# Pairing strands with an ABC transporter

An exposed β-strand poses a double chemical problem: its backbone needs hydrogen-bond partners, and its nonpolar side chains need shelter from water. This site on an ABC transporter from Bacillota presents several strands, bordered by helices and charged residues, to a 72-residue minibinder. All structures here are computed, and each edit's effect is judged from those models rather than measured.

Target: MIQLHNLRKSYGEKTILNSIDLSVNKGETVAIIGPSGSGKSTTLRCINLLERPDSGELTIGDTTYDLKNISNKDILDIRRKTAMVFQNFSLYENKTALHNITLPLIKSRKYDKRTAEAEAIKYLQKVGLEEWKDHYPSQLSGGQQQRVGIARALALKPEVILFDE

Starting binder: MTREQLLALAEEFKGYAPIQVASMPEVKRRRLRLARGPKPTSFEDLLAPDRVFVEEDGRLRPATEEDYEAAQ

The two are predicted to dock like this:
Amino acid sequence: MIQLHNLRKSYGEKTILNSIDLSVNKGETVAIIGPSGSGKSTTLRCINLLERPDSGELTIGDTTYDLKNISNKDILDIRRKTAMVFQNFSLYENKTALHNITLPLIKSRKYDKRTAEAEAIKYLQKVGLEEWKDHYPSQLSGGQQQRVGIARALALKPEVILFDE
Amino acid sequence: MTREQLLALAEEFKGYAPIQVASMPEVKRRRLRLARGPKPTSFEDLLAPDRVFVEEDGRLRPATEEDYEAAQ
């Protein structure tokens, strides 16, 4: 379960998020729509702290975070529990499909190279791309690139996946 | 992807409580595709949302039928 309560974000005098409330249970898929330049992407980016909200509460599973008074430990905890998938520029163009997945496993989860490659192959199999593991993003369709991004997100074993289109 | 891979991924995917930002035409397209068959035929079908919210003036409200009809 993920829950937002009274999420707020301003840039100077301009309020972008003015009390966002949202609850999503396991087994639910939710979409946020709105005009271009709205707060919809800002809402997602505040969940994984790519953008810092001014205040609000975030609940992931059994843990509630006070976003106004958030510690470095809580920031790392939230970022471990959430994963972003961007439709555009989600992959490093100079890395293969395999290495786009192993990079965060090595850097963020401290996997050795061999373990990271085994996990990445497993997740590429899950999204039907094992035979494309040594291809670069320029050699993949947009749908294949999206699936590599999803495999990368799944390999991190998040509690919440966020799609920022 | 095989059908078995899609079904297994769909079941796992629901466990992550996915939240997406998308256009209403894309949301409508995903829901219509899924409604035509009992099983997903592509990965995009897994993104079909159960609930849709409209962001207005920094607040969320549930999408209405008028929101769907206004989308082309």

Each mutant carries edits to the template, the best binder so far, and is compared with it.

## The binder's second strand and the loop before it

Suppose D50Y is swapped in. Is that an upgrade for binding?

Prediction: No, a downgrade. Binder Tyr50 rests against target Glu28 and keeps the backbone pairing with Thr29, but loses aspartate's side-chain hydrogen bond to that residue's backbone. The ring may be poor compensation.

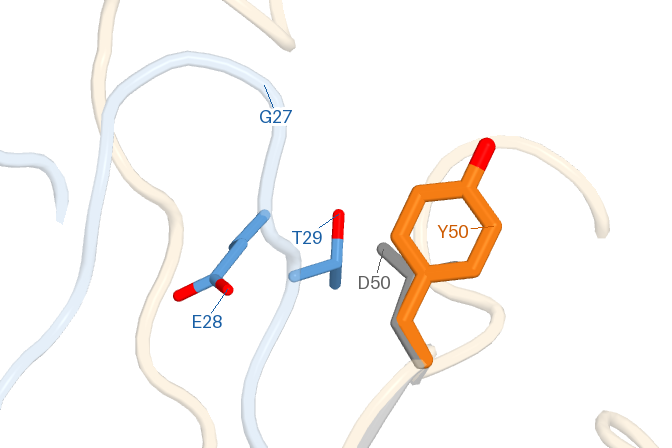
D50Y beside target Gly27, Glu28 and Thr29, with the old side chain gray, the new one orange and the target blue. In every panel, a dashed line is a polar contact in that particular model; the text goes by what most predictions agree on, which may be fewer bonds.

Is F53L/V54I/E55M a stronger binder than the template?

Prediction: Yes, stronger. Binder Met55 trades glutamate's hydrogen bonds to target Ser38 and Gly39 for broader contact reaching Ile20, Ile32 and Lys40. A flexible, nonpolar chain plausibly suits this partly greasy patch, though the edits arrive together. Binder Leu53 gives up target Leu22, while binder Ile54 keeps target Ile33. This mutant becomes the template.

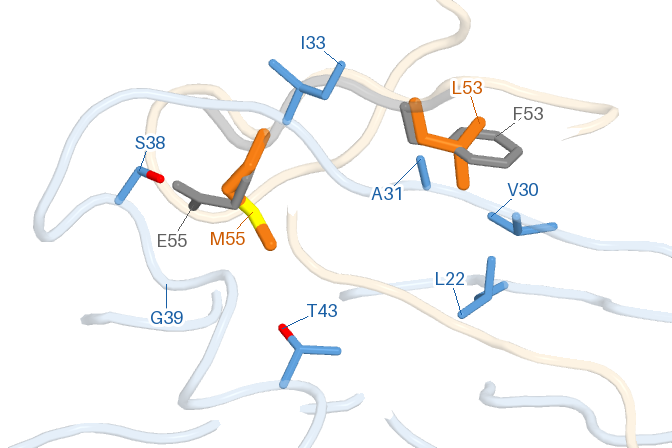
E55M and F53L with target Leu22, Val30, Ile33, Ser38 and Gly39.

Consider L53F. Does it raise, lower or preserve binding?

Prediction: It preserves it. Restoring the binder's phenylalanine recovers contact with target Leu22 without evident benefit. The preceding gain therefore probably comes from V54I, E55M or both.

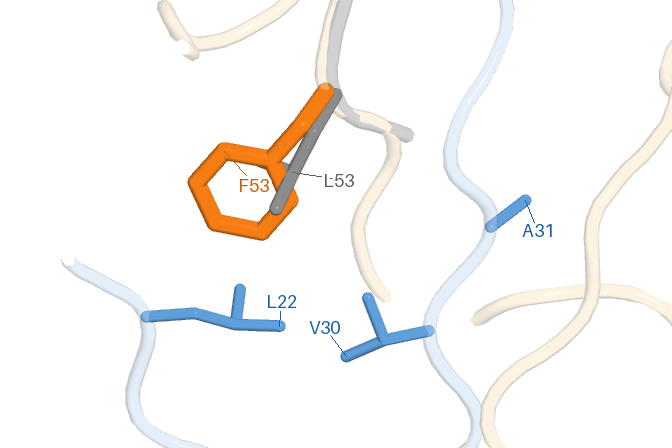
L53F beside target Leu22, Val30 and Ala31.

## The first strand and outlying positions

Does I19E improve complementarity at the interface?

Prediction: No, binding becomes far worse. Binder Ile19 nestles among target Ile2, Val24, Ile32 and Leu162, pairing its backbone with Ile161 and Phe163. Glutamate holds no lasting contact, and the binder shifts position. Burying a charge in this hydrophobic pocket is probably too costly.

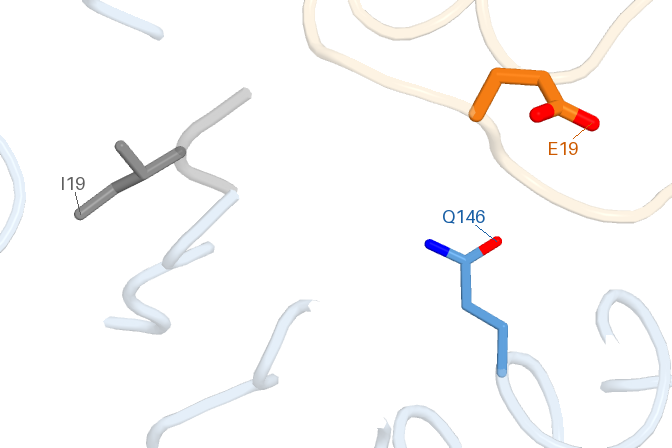
I19E near target Gln146, with the old binder laid onto the new pose.

What does A48S/R59E/L60S do to affinity?

Prediction: It reduces it. Binder Leu60 covers target Ile20, Leu22 and Ile32, a patch that small, polar serine scarcely reaches. That loss is a plausible cause, though not isolated. Binder Glu59 hydrogen-bonds to target Asn18, and binder position 48 stays peripheral.

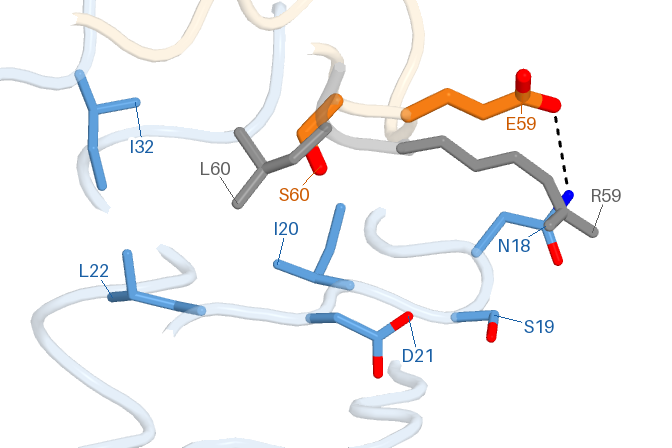
L60S and R59E near target Asn18, Ile20, Leu22 and Ile32.

Is binding worse or better with E26D?

Prediction: Neither; it is about unchanged. Either acid leaves a negative charge near target Glu165, so any repulsion likely persists. A salt bridge from binder Arg30 to that glutamate appears without evident gain.

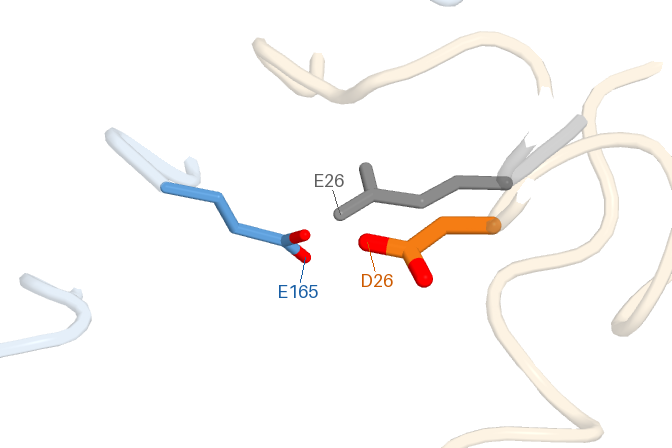
E26D near target Glu165.

Suppose the binder takes L9I/Q20R/L53Y. Is that an upgrade?

Prediction: No, a downgrade. Binder Ile9 meets target Lys126 and Val127, binder Arg20 forms a salt bridge with target Glu165, and binder Tyr53 reaches target Leu22. Elsewhere, contacts rearrange, with binder Phe13 leaving target Phe163. The contacts identify no clear culprit.

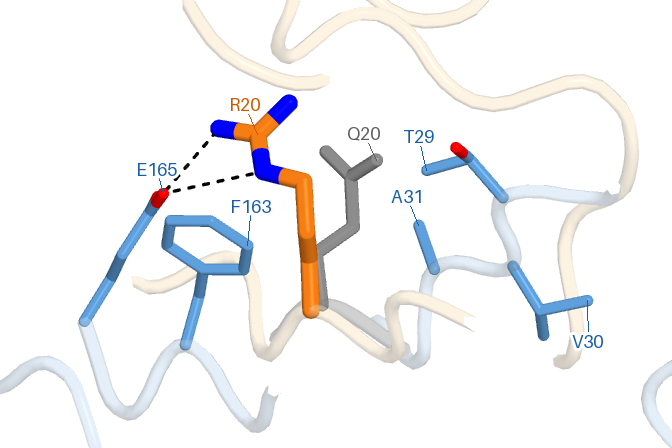
Q20R with target Thr29, Ala31, Phe163 and Glu165.

## Along the paired strands

Does P18I make a stronger binder than the template?

Prediction: Yes, stronger. Proline lacks the amide hydrogen that a strand uses for pairing. Binder Ile18 supplies it, adding a backbone hydrogen bond with target Glu28 while keeping the one with Val30. Its side chain touches target Phe163 as well as Thr29. Both features plausibly help, and this mutant becomes the template.

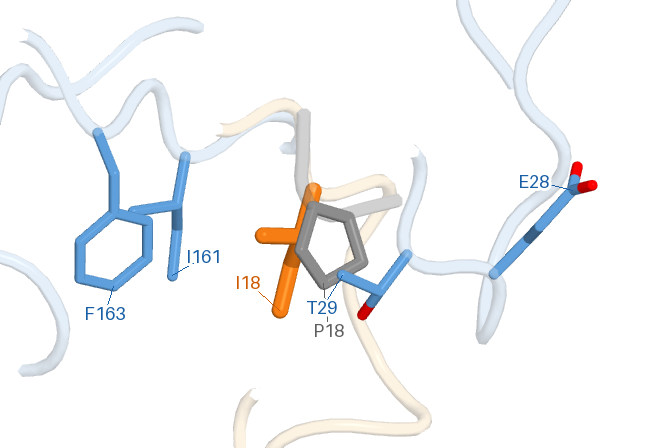
P18I with target Glu28, Thr29, Ile161 and Phe163.

Consider L53F on this template. Does binding rise, fall or hold?

Prediction: It holds. The ring again adds target Leu22 to the contact with Val30, leaving backbone pairing intact. Either hydrophobic side chain appears sufficient.

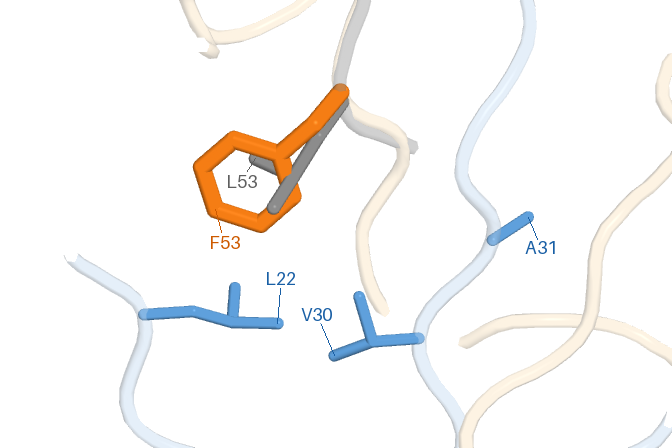
L53F with target Leu22, Val30 and Ala31.

Does E12D/I18E/L60V improve the fit to the target?

Prediction: No, binding worsens. Binder Asp12 retains the salt bridge with target Lys126. Binder Glu18 keeps the backbone pairing and hydrogen-bonds to target Thr29, but puts charge beside Phe163. Binder Val60 largely withdraws from leucine's hydrophobic patch. The misplaced charge, the lost coverage or both could be responsible.

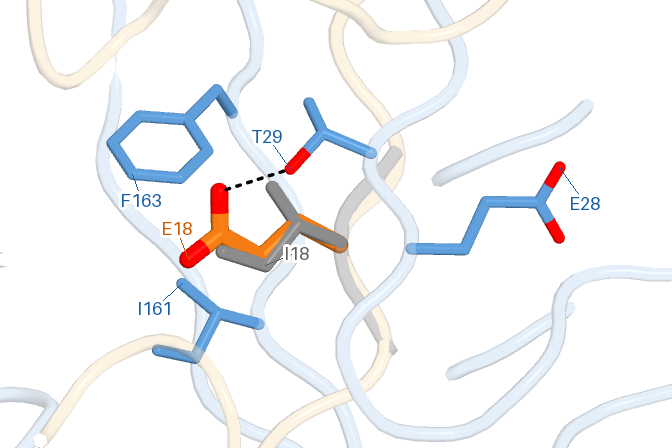
I18E with target Glu28, Thr29, Ile161 and Phe163.

How does A17T affect affinity?

Prediction: It leaves it about the same. Beyond alanine's contact with target Val24, binder Thr17 reaches target Met1, Ile2 and Val160 and hydrogen-bonds to the backbones of Met1 and Asn25. These bonds may merely replace bonds to water.

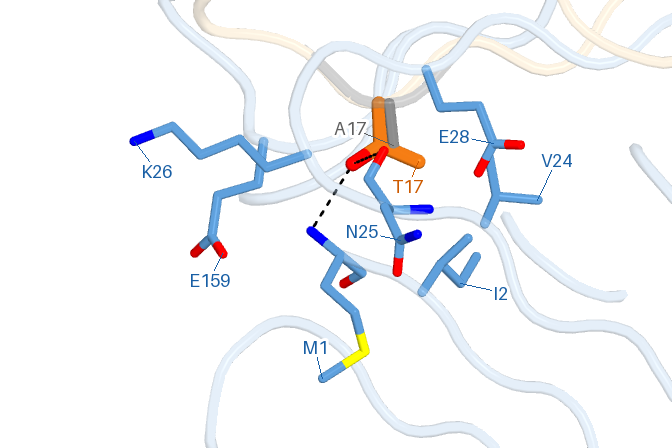
A17T among target Met1, Ile2, Val24 and Asn25.

Is binding worse or better with L47A/D50H/R59I?

Prediction: Worse. Shortening binder Leu47 removes its contact with target Phe163, and binder Ile59 only grazes target Asn18. Binder His50 retains aspartate's hydrogen bonds to target Thr29. Uncovering the phenylalanine is a reasonable suspect, but the edits are not separated.

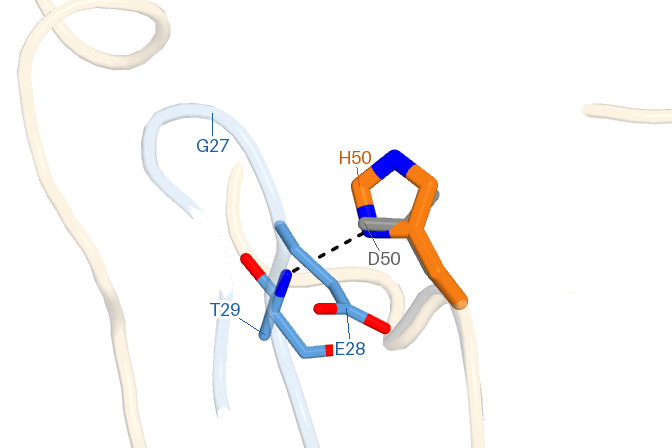
D50H beside target Gly27, Glu28 and Thr29.

Suppose I19V is introduced. Is that an upgrade?

Prediction: No, more of a wash. Binder Val19 loses target Ile2 and Val24 but gains Leu22, keeping Ile32, Leu44, Leu162 and the backbone pairing. Set beside the glutamate mutant, this suggests that nonpolar character matters more than exact size.

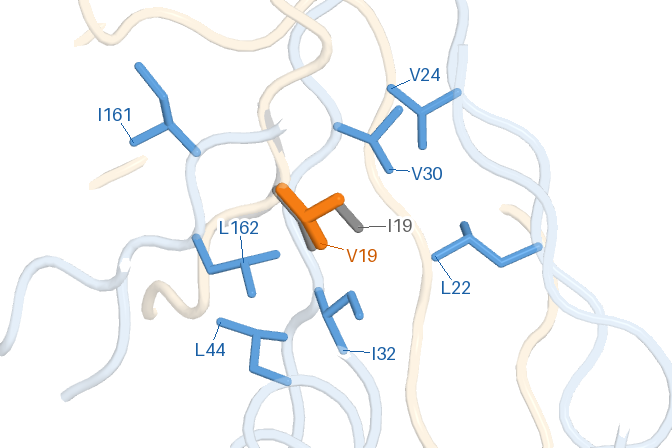
I19V among target Leu22, Val24, Ile32, Leu44 and Leu162.

## The flanking helices, loops and strands

Is E12I a stronger binder than the template?

Prediction: No, equivalent. Binder Ile12 sacrifices the salt bridge with target Lys126 but still touches that residue and adds Leu154. Nonpolar contact may offset the lost charge pair, or neither may matter much.

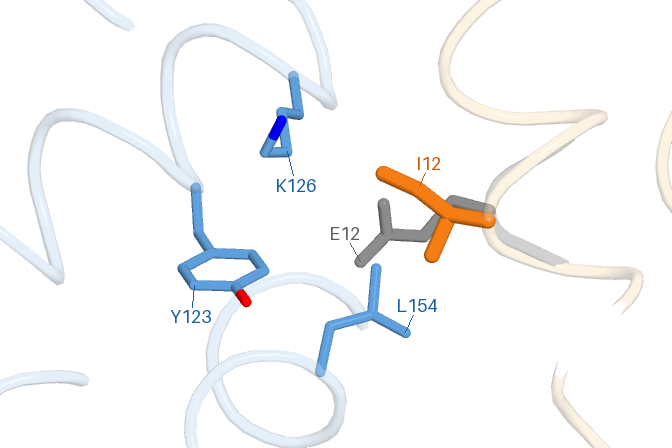
E12I near target Tyr123, Lys126 and Leu154.

Consider A17T/I19V/F43V. Does it raise, lower or preserve binding?

Prediction: It preserves it. The first two edits, each neutral alone, keep their backbone pairing. Binder Val43 loses phenylalanine's contact with target Ile150 but retains Arg147, so the large ring seems dispensable in this combination.

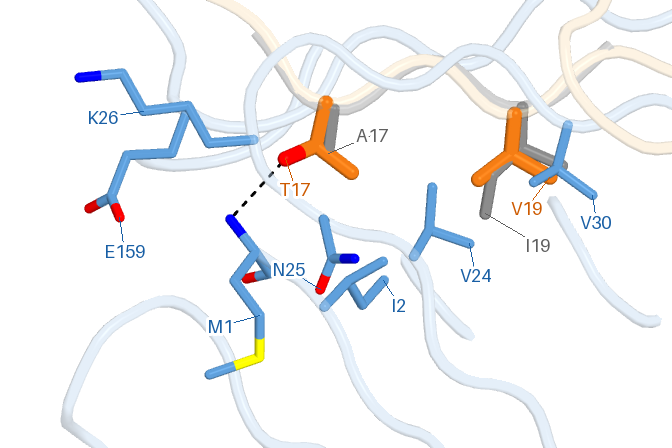
I19V and A17T near target Met1, Ile2, Val24 and Val30.

Does R59I improve complementarity?

Prediction: No, binding is about unchanged. Binder Arg59 leans on target Asn18, whereas isoleucine only brushes it. That contact seems to contribute little, pointing to L47A or D50H for the earlier loss with L47A/D50H/R59I.

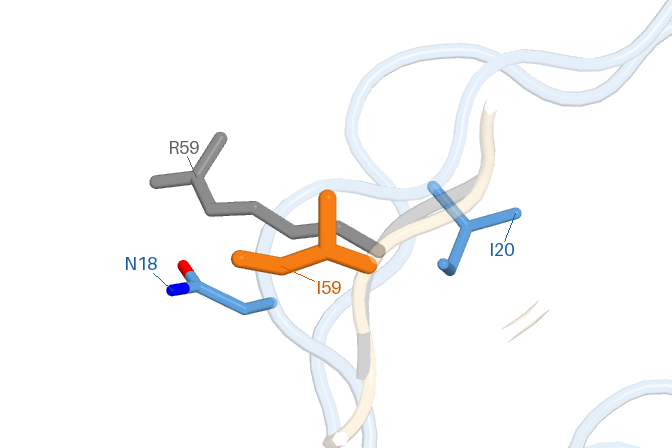
R59I near target Asn18 and Ile20.

What does F13R/A17Y/D57N do to affinity?

Prediction: It leaves it about the same. Binder Arg13 abandons phenylalanine's contacts with target Ile150 and Leu154, while binder Tyr17 extends across target Met1, Ile2, Asn25, Lys26 and Val160. Binder position 57 remains marginal. Loss and gain may cancel, or both may be small.

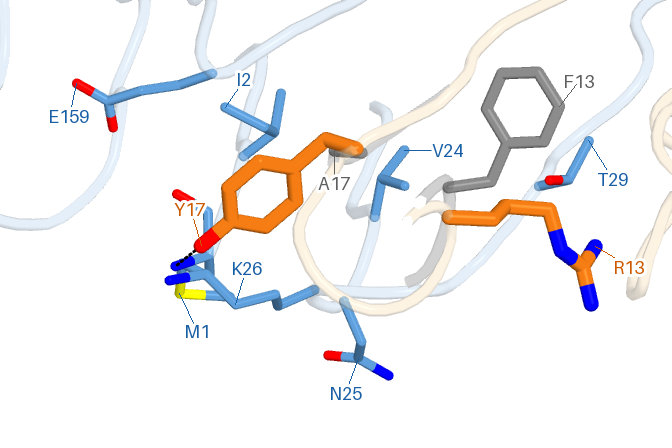
A17Y and F13R with target Met1, Ile2, Asn25, Lys26 and Thr29.

Is binding worse or better with K14E/R31E/R59M?

Prediction: Worse. Binder Glu14 keeps the backbone bond with target Gly27, and binder Met59 still meets target Asn18, but binder Glu31 loses arginine's contact with target Ala31. These small changes explain little. The binder becomes much more negative, which may be unfavorable near the target's acidic residues.

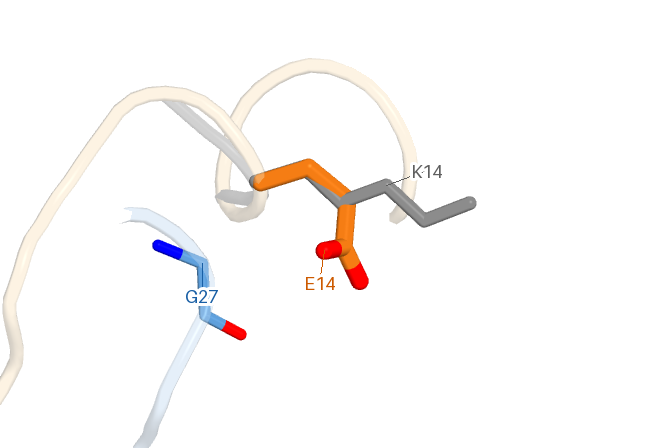
K14E beside target Gly27.

## What this target wants

The best design carries P18I/F53L/V54I/E55M and is predicted to bind far better than the starting binder, with a confidently modelled interface.

Final binder: MTREQLLALAEEFKGYAIIQVASMPEVKRRRLRLARGPKPTSFEDLLAPDRVLIMEDGRLRPATEEDYEAAQ

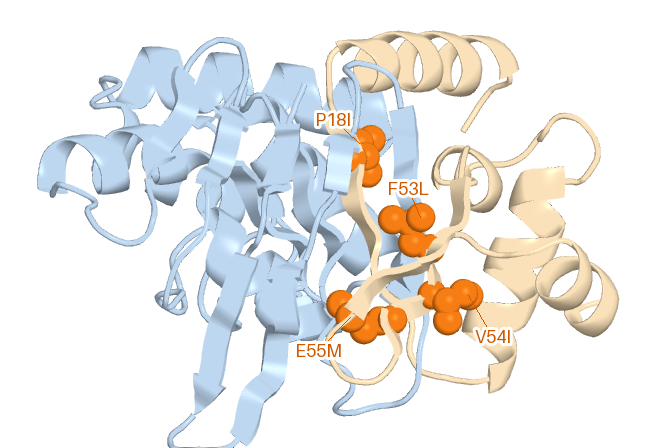
The final complex, with the target pale blue, the binder pale orange and side chains that differ from the start as orange spheres.

The predictions favor continuous backbone pairing, with binder residues 17–22 running between target strands and residues 50–55 following target Thr29 to Ile33. Nonpolar side chains support that framework. Binder position 19 needs a hydrophobic residue, either isoleucine or valine, and position 18 does better with isoleucine than proline, probably in part because it frees an amide for pairing. Binder Ile54 and Met55 are favored together, while position 53 accepts leucine or phenylalanine.

Binder Asp50 is preferred over tyrosine. Binder Leu47 and Leu60 look worth keeping over the target's hydrophobic patches, although their evidence comes from combined edits. Binder positions 12, 17 and 59 are more tolerant, and extra contacts at 17 bring no predicted gain.

Above all, avoid a negative charge at binder position 19. Be wary also of shrinking those leucines or replacing the binder's Lys14 and Arg31 together with acids.